Interviewer: The target is a bacterial hemerythrin: MASLVWSDDFATKVFEIDVQHKTLFTMVNELDHAMQHGKGKQFLGKLLSDLVHYTKSHFETEERFMREHGYPGYDEHKEKHDKMTRKVLDVQKEFESGNAHLTLGVMVFLQNWLTEHILKTDLRFGQFLGRKDSPRQAAAG

The starting antibody Fv is: VH: QVQLQQSGTELVMPGASVKMSCKASGYTSTLDYIHWVKQRPGQGLEWIGSIIFGSGITSHNEKFKGKATLTVDESSSTAYMQLSSLTSEDSAVYFCSRRSPSEPGMRYWGQGTSVTVSS VL: DIVLTQSPAILSVSPGERVSFSCRASQNISKFLHWYQQRTNESPRLIIKYATTLESGIPSRFSGSGSGTDFTLSINSVESEDIADYYCQQGLSAPLTFGGGTKLELK

Predicted complex (target, then binder):
């Protein structure tokens, strides 16, 4: 499975968000690499726990920025964050209980969600911050 | 409370390299940002780059790409900056600053490391 | 790069006077603007974050205003301990940048 590779297409141009997104790419790649190389349950459990913790912290940062700056898409964005948080917590719970293994399907889901979320939603927030308090310029495009 | 202790004054020859440190005491997090800032005598502040303490992910001011290398040692709670190929333009005080993602701005500052490149 | 232009370069005041420091950004940075105080031979000290929010432990005579491109730091009654250089800094996008600074001095 191909690793996540950062490119400027993912840049929101919001410093804190972009640095955190790069960190998430690294963490997902580390988890995937460890899974494919047959690392033990304790090692994989640590990486998954770190990823869950960082994901929640990252969502809190985005949500804080959105509230502080009056982002009109906040409620929709938070709903997507809450849904993803529930899914990663469920994955963690099933893994820790021994009911499931980390699979290629889980890793593909994480990769696709992260990249799609950035490209479809987080970039729009970055554009909003760059244009806040400016006249609408829809005709200029 | 976080306190940052930076390494001592450096007197160096042109062309050499120097590695300085920034050690945190008190409560810190692997999610923290460590920023490095340059200040030449009688001049303003210039951002060099930052590093996420736990992940080691860096962001550099393009001006300092190739000049400054940022690293961390999580076990000692220490961040490092190495400056290479020193010239007189690198003579300055170099500050480290540390903050959590939830607190905007460069909240905690070290005392600075003075670097003098002999001419 | 986002350029921050501070004016004036020097403010000379008597104790008790009100002063204002100007910072103008070359593009819209929303409220991602922070203010720092640096006394002679000291490290910078964060005083205002997010354009308007007073940092904990900073006296209430300090205030910040603005959004977008025009920002102001104010001291409503200058005290001798306020003699320092003041810098604005944008935290929106890399490279993070500082203004050139404004020196506050006593008459």

Where do they meet?

Designer: On a mostly helical surface of the target that includes Phe15, Glu16, Tyr54, Phe65 and His69. Numbering runs sequentially along each chain, with HC and LC marking the antibody's heavy and light chains. All structures and binding effects here come from computation, not experiment.

Interviewer: The first mutant pairs LC Tyr50 to Ser with LC Leu96 to Gly. What happens?

Designer: Tyr50 hydrogen-bonds to target Arg64 and touches Phe65 and Glu68, while Leu96 rests against target Phe15. The pair is predicted to impair binding severely. No reliable pose emerges, and this mutant cannot separate the two losses.

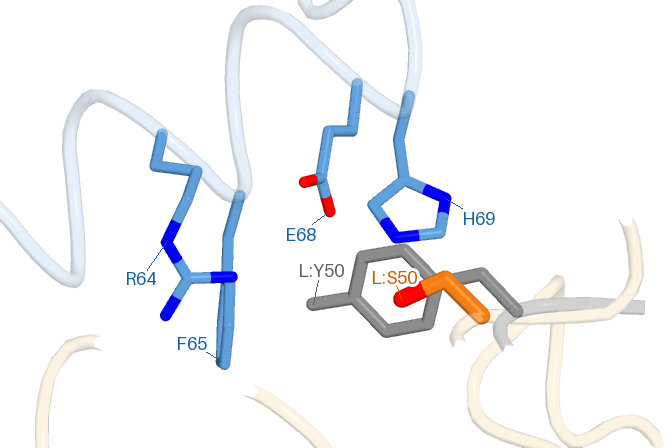
LC Tyr50 to Ser near target Arg64, Phe65, Glu68 and His69, with the old side chain gray, the new one orange and the target blue. Dashes in these pictures mark polar contacts in a single prediction; the description keeps to bonds found in a majority of the models.

Interviewer: What about HC His35 to Trp with HC Arg99 to Asn?

Designer: His35 touches target Phe15, and Arg99 forms a salt bridge with target Glu16. Predicted binding is about the same, so neither change is kept. Trp35 still meets Phe15, while Asn99 has no stable partner. The pose shifts, and new contacts with target Lys22, Thr26 and Met27 may offset the lost bridge.

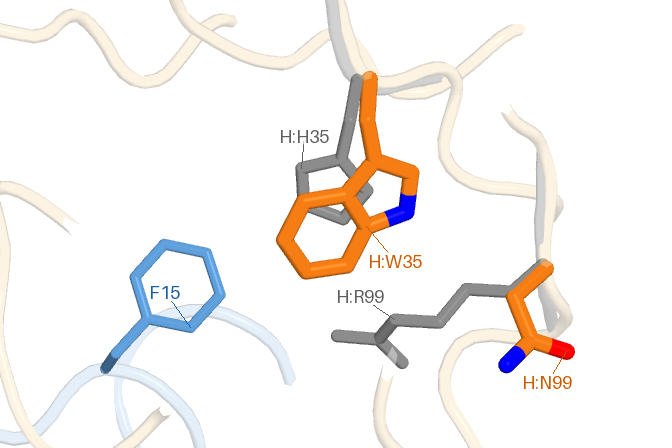
HC His35 to Trp and Arg99 to Asn near target Phe15, with the old binder overlaid on the new pose.

Interviewer: And LC Leu92 to Lys?

Designer: Leu92 lies against target Val14, and its backbone hydrogen-bonds to that of Phe15. By the model, the mutant is more likely to bind, and it becomes the parent sequence. The pose adjusts, and lysine keeps the backbone bond while adding a salt bridge to target Asp133, the probable source of the gain.

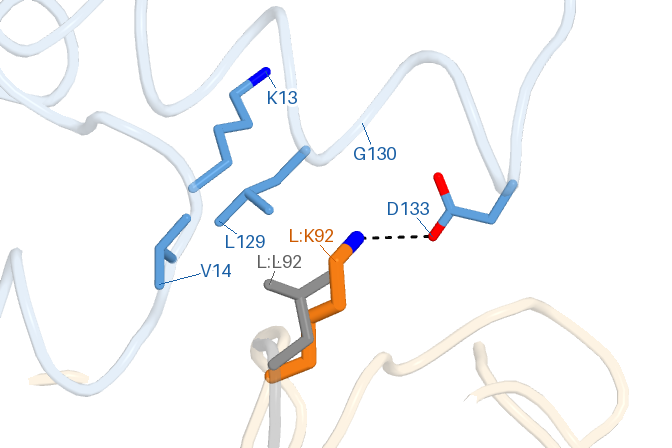
LC Leu92 to Lys near target Val14, Leu129 and Asp133.

Interviewer: How does LC Ser30 to Leu fare?

Designer: Ser30 hydrogen-bonds to target His69. The change is predicted to impair binding sharply. Leucine touches His69 and Leu129 but cannot make that bond, and the pose moves. Losing a polar group here may be the cost.

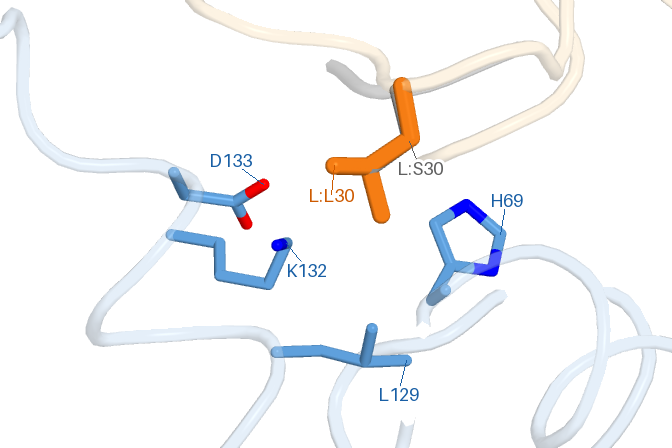
LC Ser30 to Leu near target His69 and Leu129.

Interviewer: What does LC Gly91 to Trp do?

Designer: Gly91 only grazes target Phe15 and Glu16. Predicted binding improves, and Trp91 joins the parent sequence. Its ring reaches target Phe65, probably filling space that glycine leaves empty. In the shifted pose, HC Tyr33 also hydrogen-bonds to Glu16.

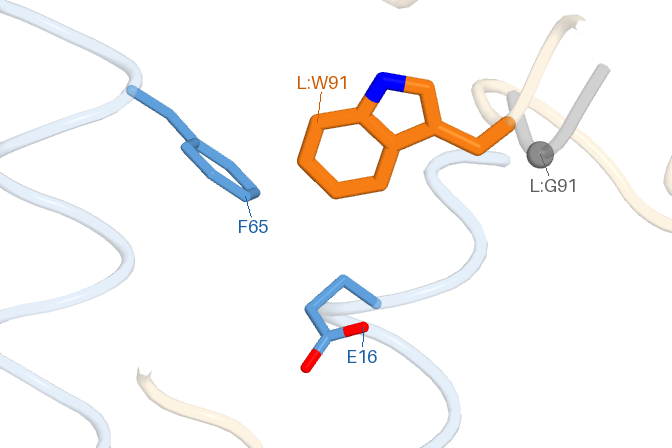
LC Gly91 to Trp near target Glu16 and Phe65.

Interviewer: Take HC Leu31 to Phe together with LC Ser93 to Tyr.

Designer: Leu31 touches target Tyr54, and Ser93 hydrogen-bonds to the backbone of target Lys13. The model makes this mutant more likely to bind, so both changes carry forward. Phe31 spans target Thr23, Met27 and Tyr54, while Tyr93 lies against Lys13. Either ring could help by covering more surface.

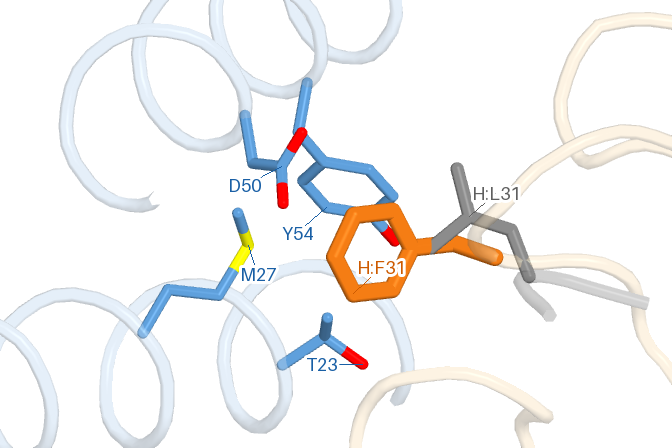
HC Leu31 to Phe near target Thr23, Met27 and Tyr54.

Interviewer: Suppose we now take LC Lys92 to Leu.

Designer: Besides its backbone bond to target Phe15, Lys92 bridges to Asp133 and hydrogen-bonds to the Leu129 backbone. The reversal is far less likely to bind, by the model. Leucine keeps the Phe15 bond and regains Val14, which suggests that the charged tip is what matters.

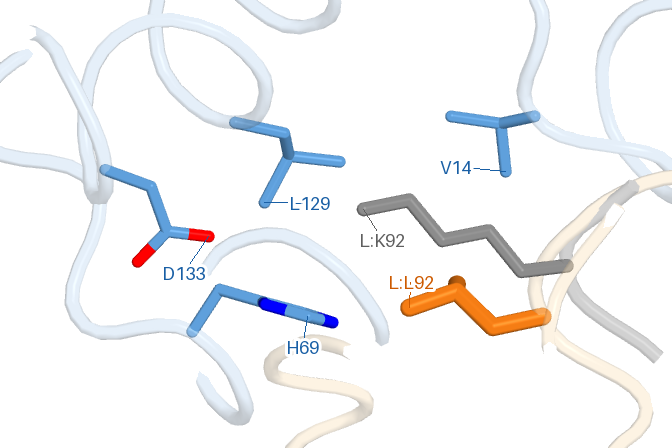
LC Lys92 to Leu near target Val14, Leu129 and Asp133.

Interviewer: What about LC Phe32 to Met?

Designer: Phe32 nestles among target Val14, Phe65, His69 and Leu129. Predicted binding suffers badly. Methionine retains only Phe65, and the pose shifts. A flexible chain apparently cannot fill this largely hydrophobic patch as a flat ring does.

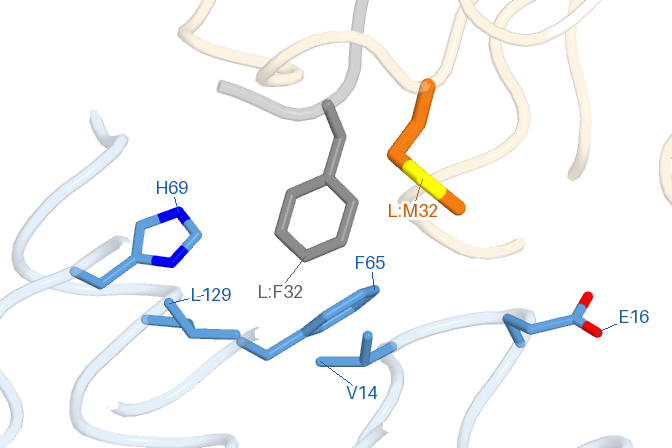
LC Phe32 to Met near target Val14, Phe65, His69 and Leu129.

Interviewer: And HC Phe31 to Glu?

Designer: Phe31 covers target Thr23, Met27 and Tyr54. This change is predicted to impair binding. Glutamate touches only Tyr54, so the reduced coverage is a plausible cause.

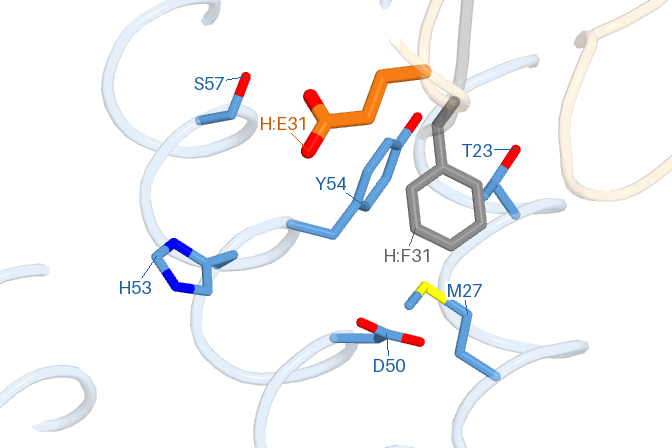
HC Phe31 to Glu near target Thr23, Met27, Asp50 and Tyr54.

Interviewer: How about LC Ile29 to Leu with LC Phe32 to Ile?

Designer: Ile29 just brushes target Asp133, while Phe32 occupies the patch around target Phe65. The model finds this mutant much less likely to bind. The pose moves, Leu29 makes no lasting contact, and Ile32 keeps only Phe65. That echoes methionine and points to the missing ring, though Leu29 may contribute.

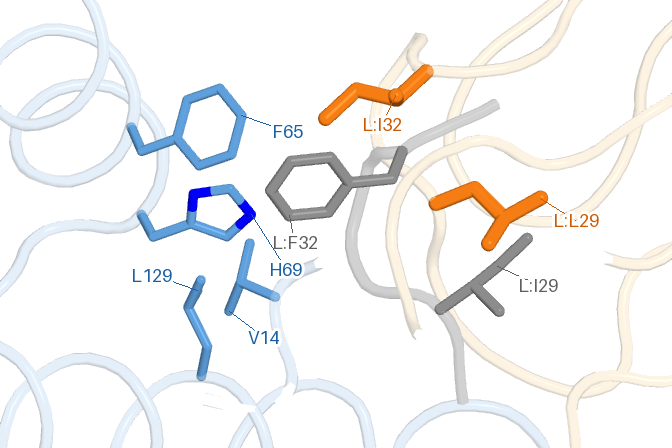
LC Ile29 to Leu and Phe32 to Ile near target Val14, Phe65, His69 and Leu129.

Interviewer: What follows from HC Pro104 to Leu with LC Leu96 to Ala?

Designer: Pro104 hardly reaches target Arg64, and Leu96 sits against target Phe15. Together the changes are predicted to impair binding greatly, leaving no trustworthy pose. Shortening Leu96 may uncover Phe15, but replacing proline could also disturb the HC loop.

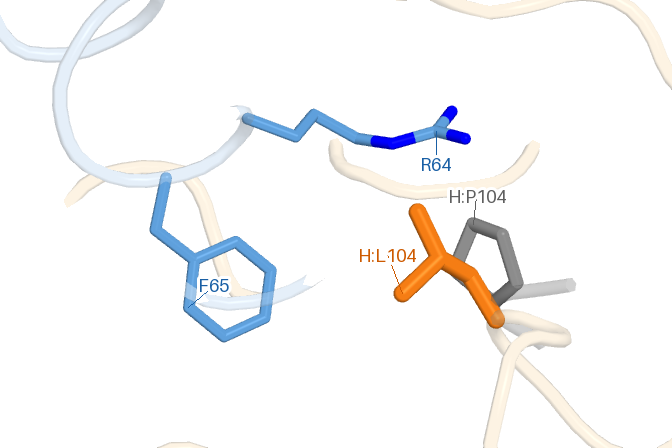
HC Pro104 to Leu near target Arg64 and Phe65.

Interviewer: And HC Ile52 to Val?

Designer: Ile52 contacts target Val19. Valine is predicted to improve binding and enters the parent sequence. It only skims target Val19 and Thr23, so the contacts do not explain the gain.

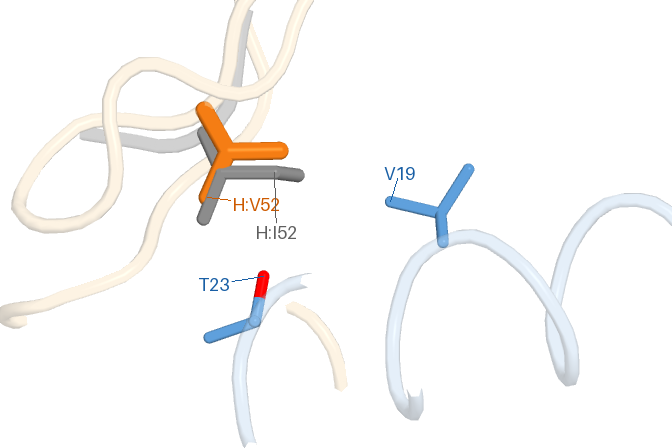
HC Ile52 to Val near target Val19 and Thr23.

Interviewer: What about HC Ser55 to Lys with LC Ser30 to Lys?

Designer: Ser55 hydrogen-bonds to target Thr23 and touches Thr26, while Ser30 now simply rests on target His69. Predicted binding hardly moves, and the parent sequence stays. Lys55 trades Thr23 for a salt bridge to target Glu30. Lys30 bridges to target Asp133 and hydrogen-bonds to the Arg131 backbone. These bridges may barely repay the cost of shedding water, or the two changes may cancel.

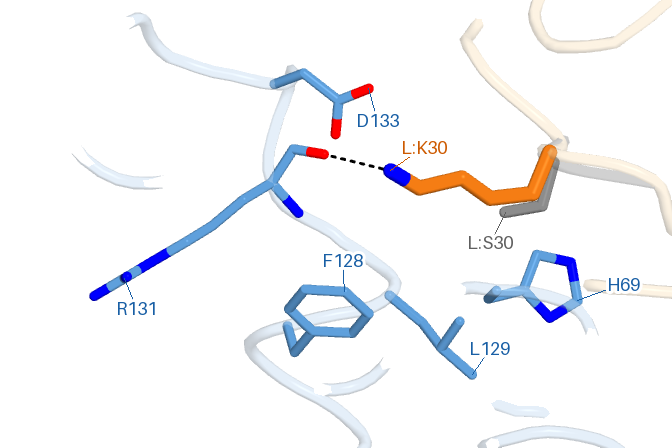
LC Ser30 to Lys near target His69, Leu129, Arg131 and Asp133.

Interviewer: How does LC Tyr50 to Ile do?

Designer: Tyr50 now touches target Phe65 and Glu68 and hydrogen-bonds to His69. The mutant is about as likely to bind, by the model, and is not kept. Isoleucine holds only Glu68, and LC Lys31 loses its salt bridge to that residue. These contacts seem to add little overall.

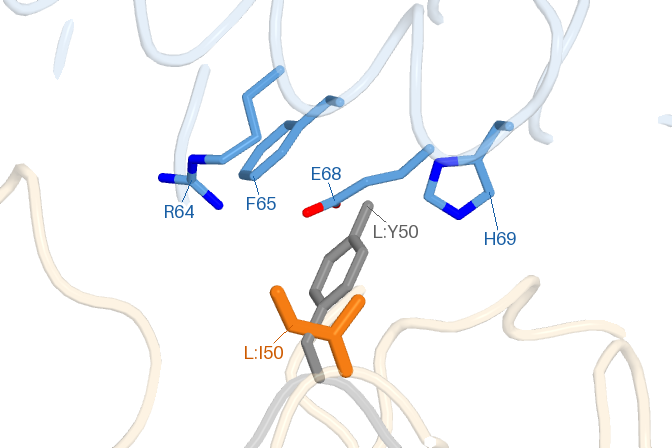
LC Tyr50 to Ile near target Phe65, Glu68 and His69.

Interviewer: And HC Ile57 to Val?

Designer: Ile57 leans on target Lys22. Predicted binding is essentially unchanged, so isoleucine stays. Valine makes the same contact, suggesting that the extra carbon is dispensable.

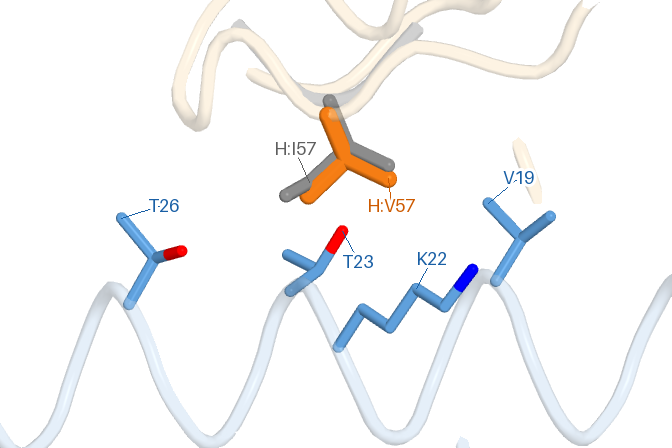
HC Ile57 to Val near target Lys22.

Interviewer: What does LC Leu96 to Gly do alone?

Designer: Leu96 still presses against target Phe15. Removing its side chain is predicted to impair binding drastically, and no dependable pose remains. Leucine probably helps enclose that ring. Its loss could by itself account for both earlier double mutants that shorten it.

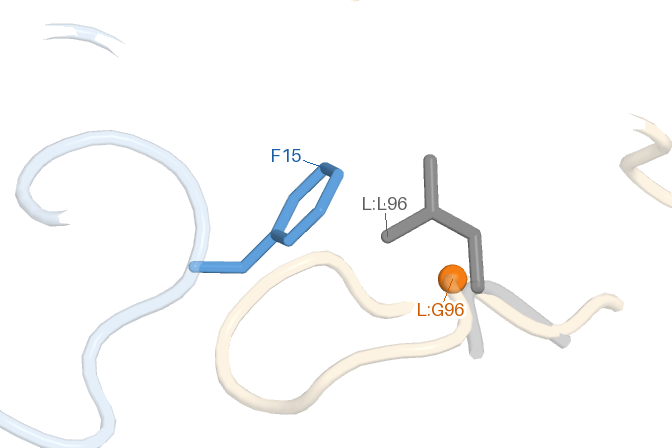
LC Leu96 to Gly near target Phe15.

Interviewer: And HC Phe31 to Leu?

Designer: Phe31 reaches across target Thr23, Met27 and Tyr54. With leucine, the model finds the antibody less likely to bind. Like glutamate, it keeps only Tyr54, so breadth appears to matter beyond hydrophobicity alone. This supports a contribution from Phe31 in the earlier pair, while LC Tyr93 remains untested on its own.

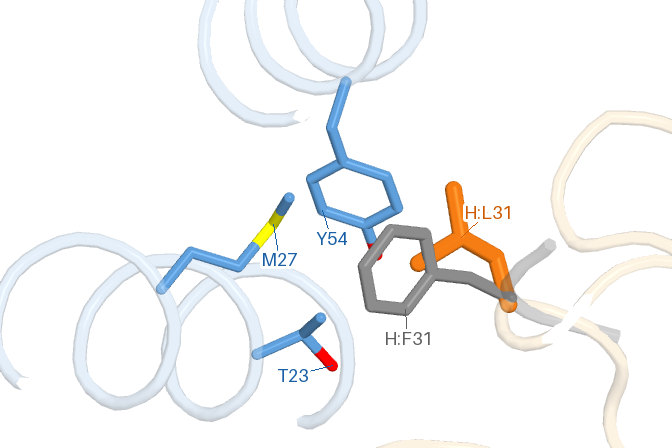
HC Phe31 to Leu near target Thr23, Met27 and Tyr54.

Interviewer: Which design comes out best?

Designer: The one carrying HC Phe31 and Val52 with LC Trp91, Lys92 and Tyr93. By the model, it is far more likely to bind than the start, and its interface is confidently predicted. Its sequence is: VH: QVQLQQSGTELVMPGASVKMSCKASGYTSTFDYIHWVKQRPGQGLEWIGSIVFGSGITSHNEKFKGKATLTVDESSSTAYMQLSSLTSEDSAVYFCSRRSPSEPGMRYWGQGTSVTVSS VL: DIVLTQSPAILSVSPGERVSFSCRASQNISKFLHWYQQRTNESPRLIIKYATTLESGIPSRFSGSGSGTDFTLSINSVESEDIADYYCQQWKYAPLTFGGGTKLELK

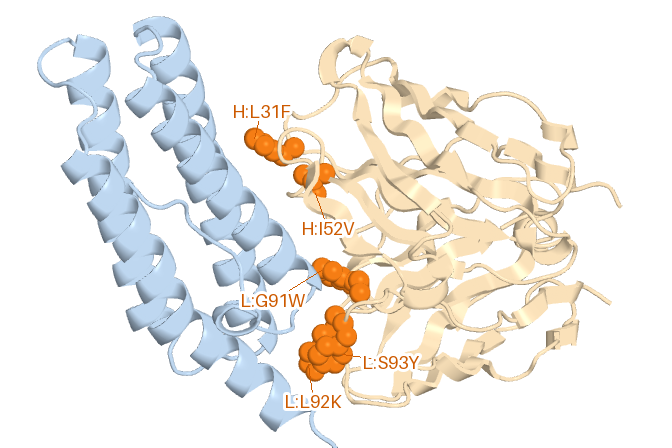
The final complex, with the target pale blue, the binder pale orange and side chains that differ from the start as orange spheres.

Interviewer: So what does this target want from a binder?

Designer: The predictions favor hydrophobic cover at the center: LC Leu96 against target Phe15, and aromatic rings at LC 32 and 91 around target Phe65. They also favor lysine at LC 92, reaching target Asp133, and a broad ring at HC 31, spanning target Thr23, Met27 and Tyr54. Valine is preferred to isoleucine at HC 52, while LC 50 tolerates isoleucine and HC 57 valine.

They argue against shrinking LC Leu96, removing the ring at LC 32 or HC 31, and placing leucine at LC 30 or 92. Extra salt bridges alone are no assurance of better predicted binding.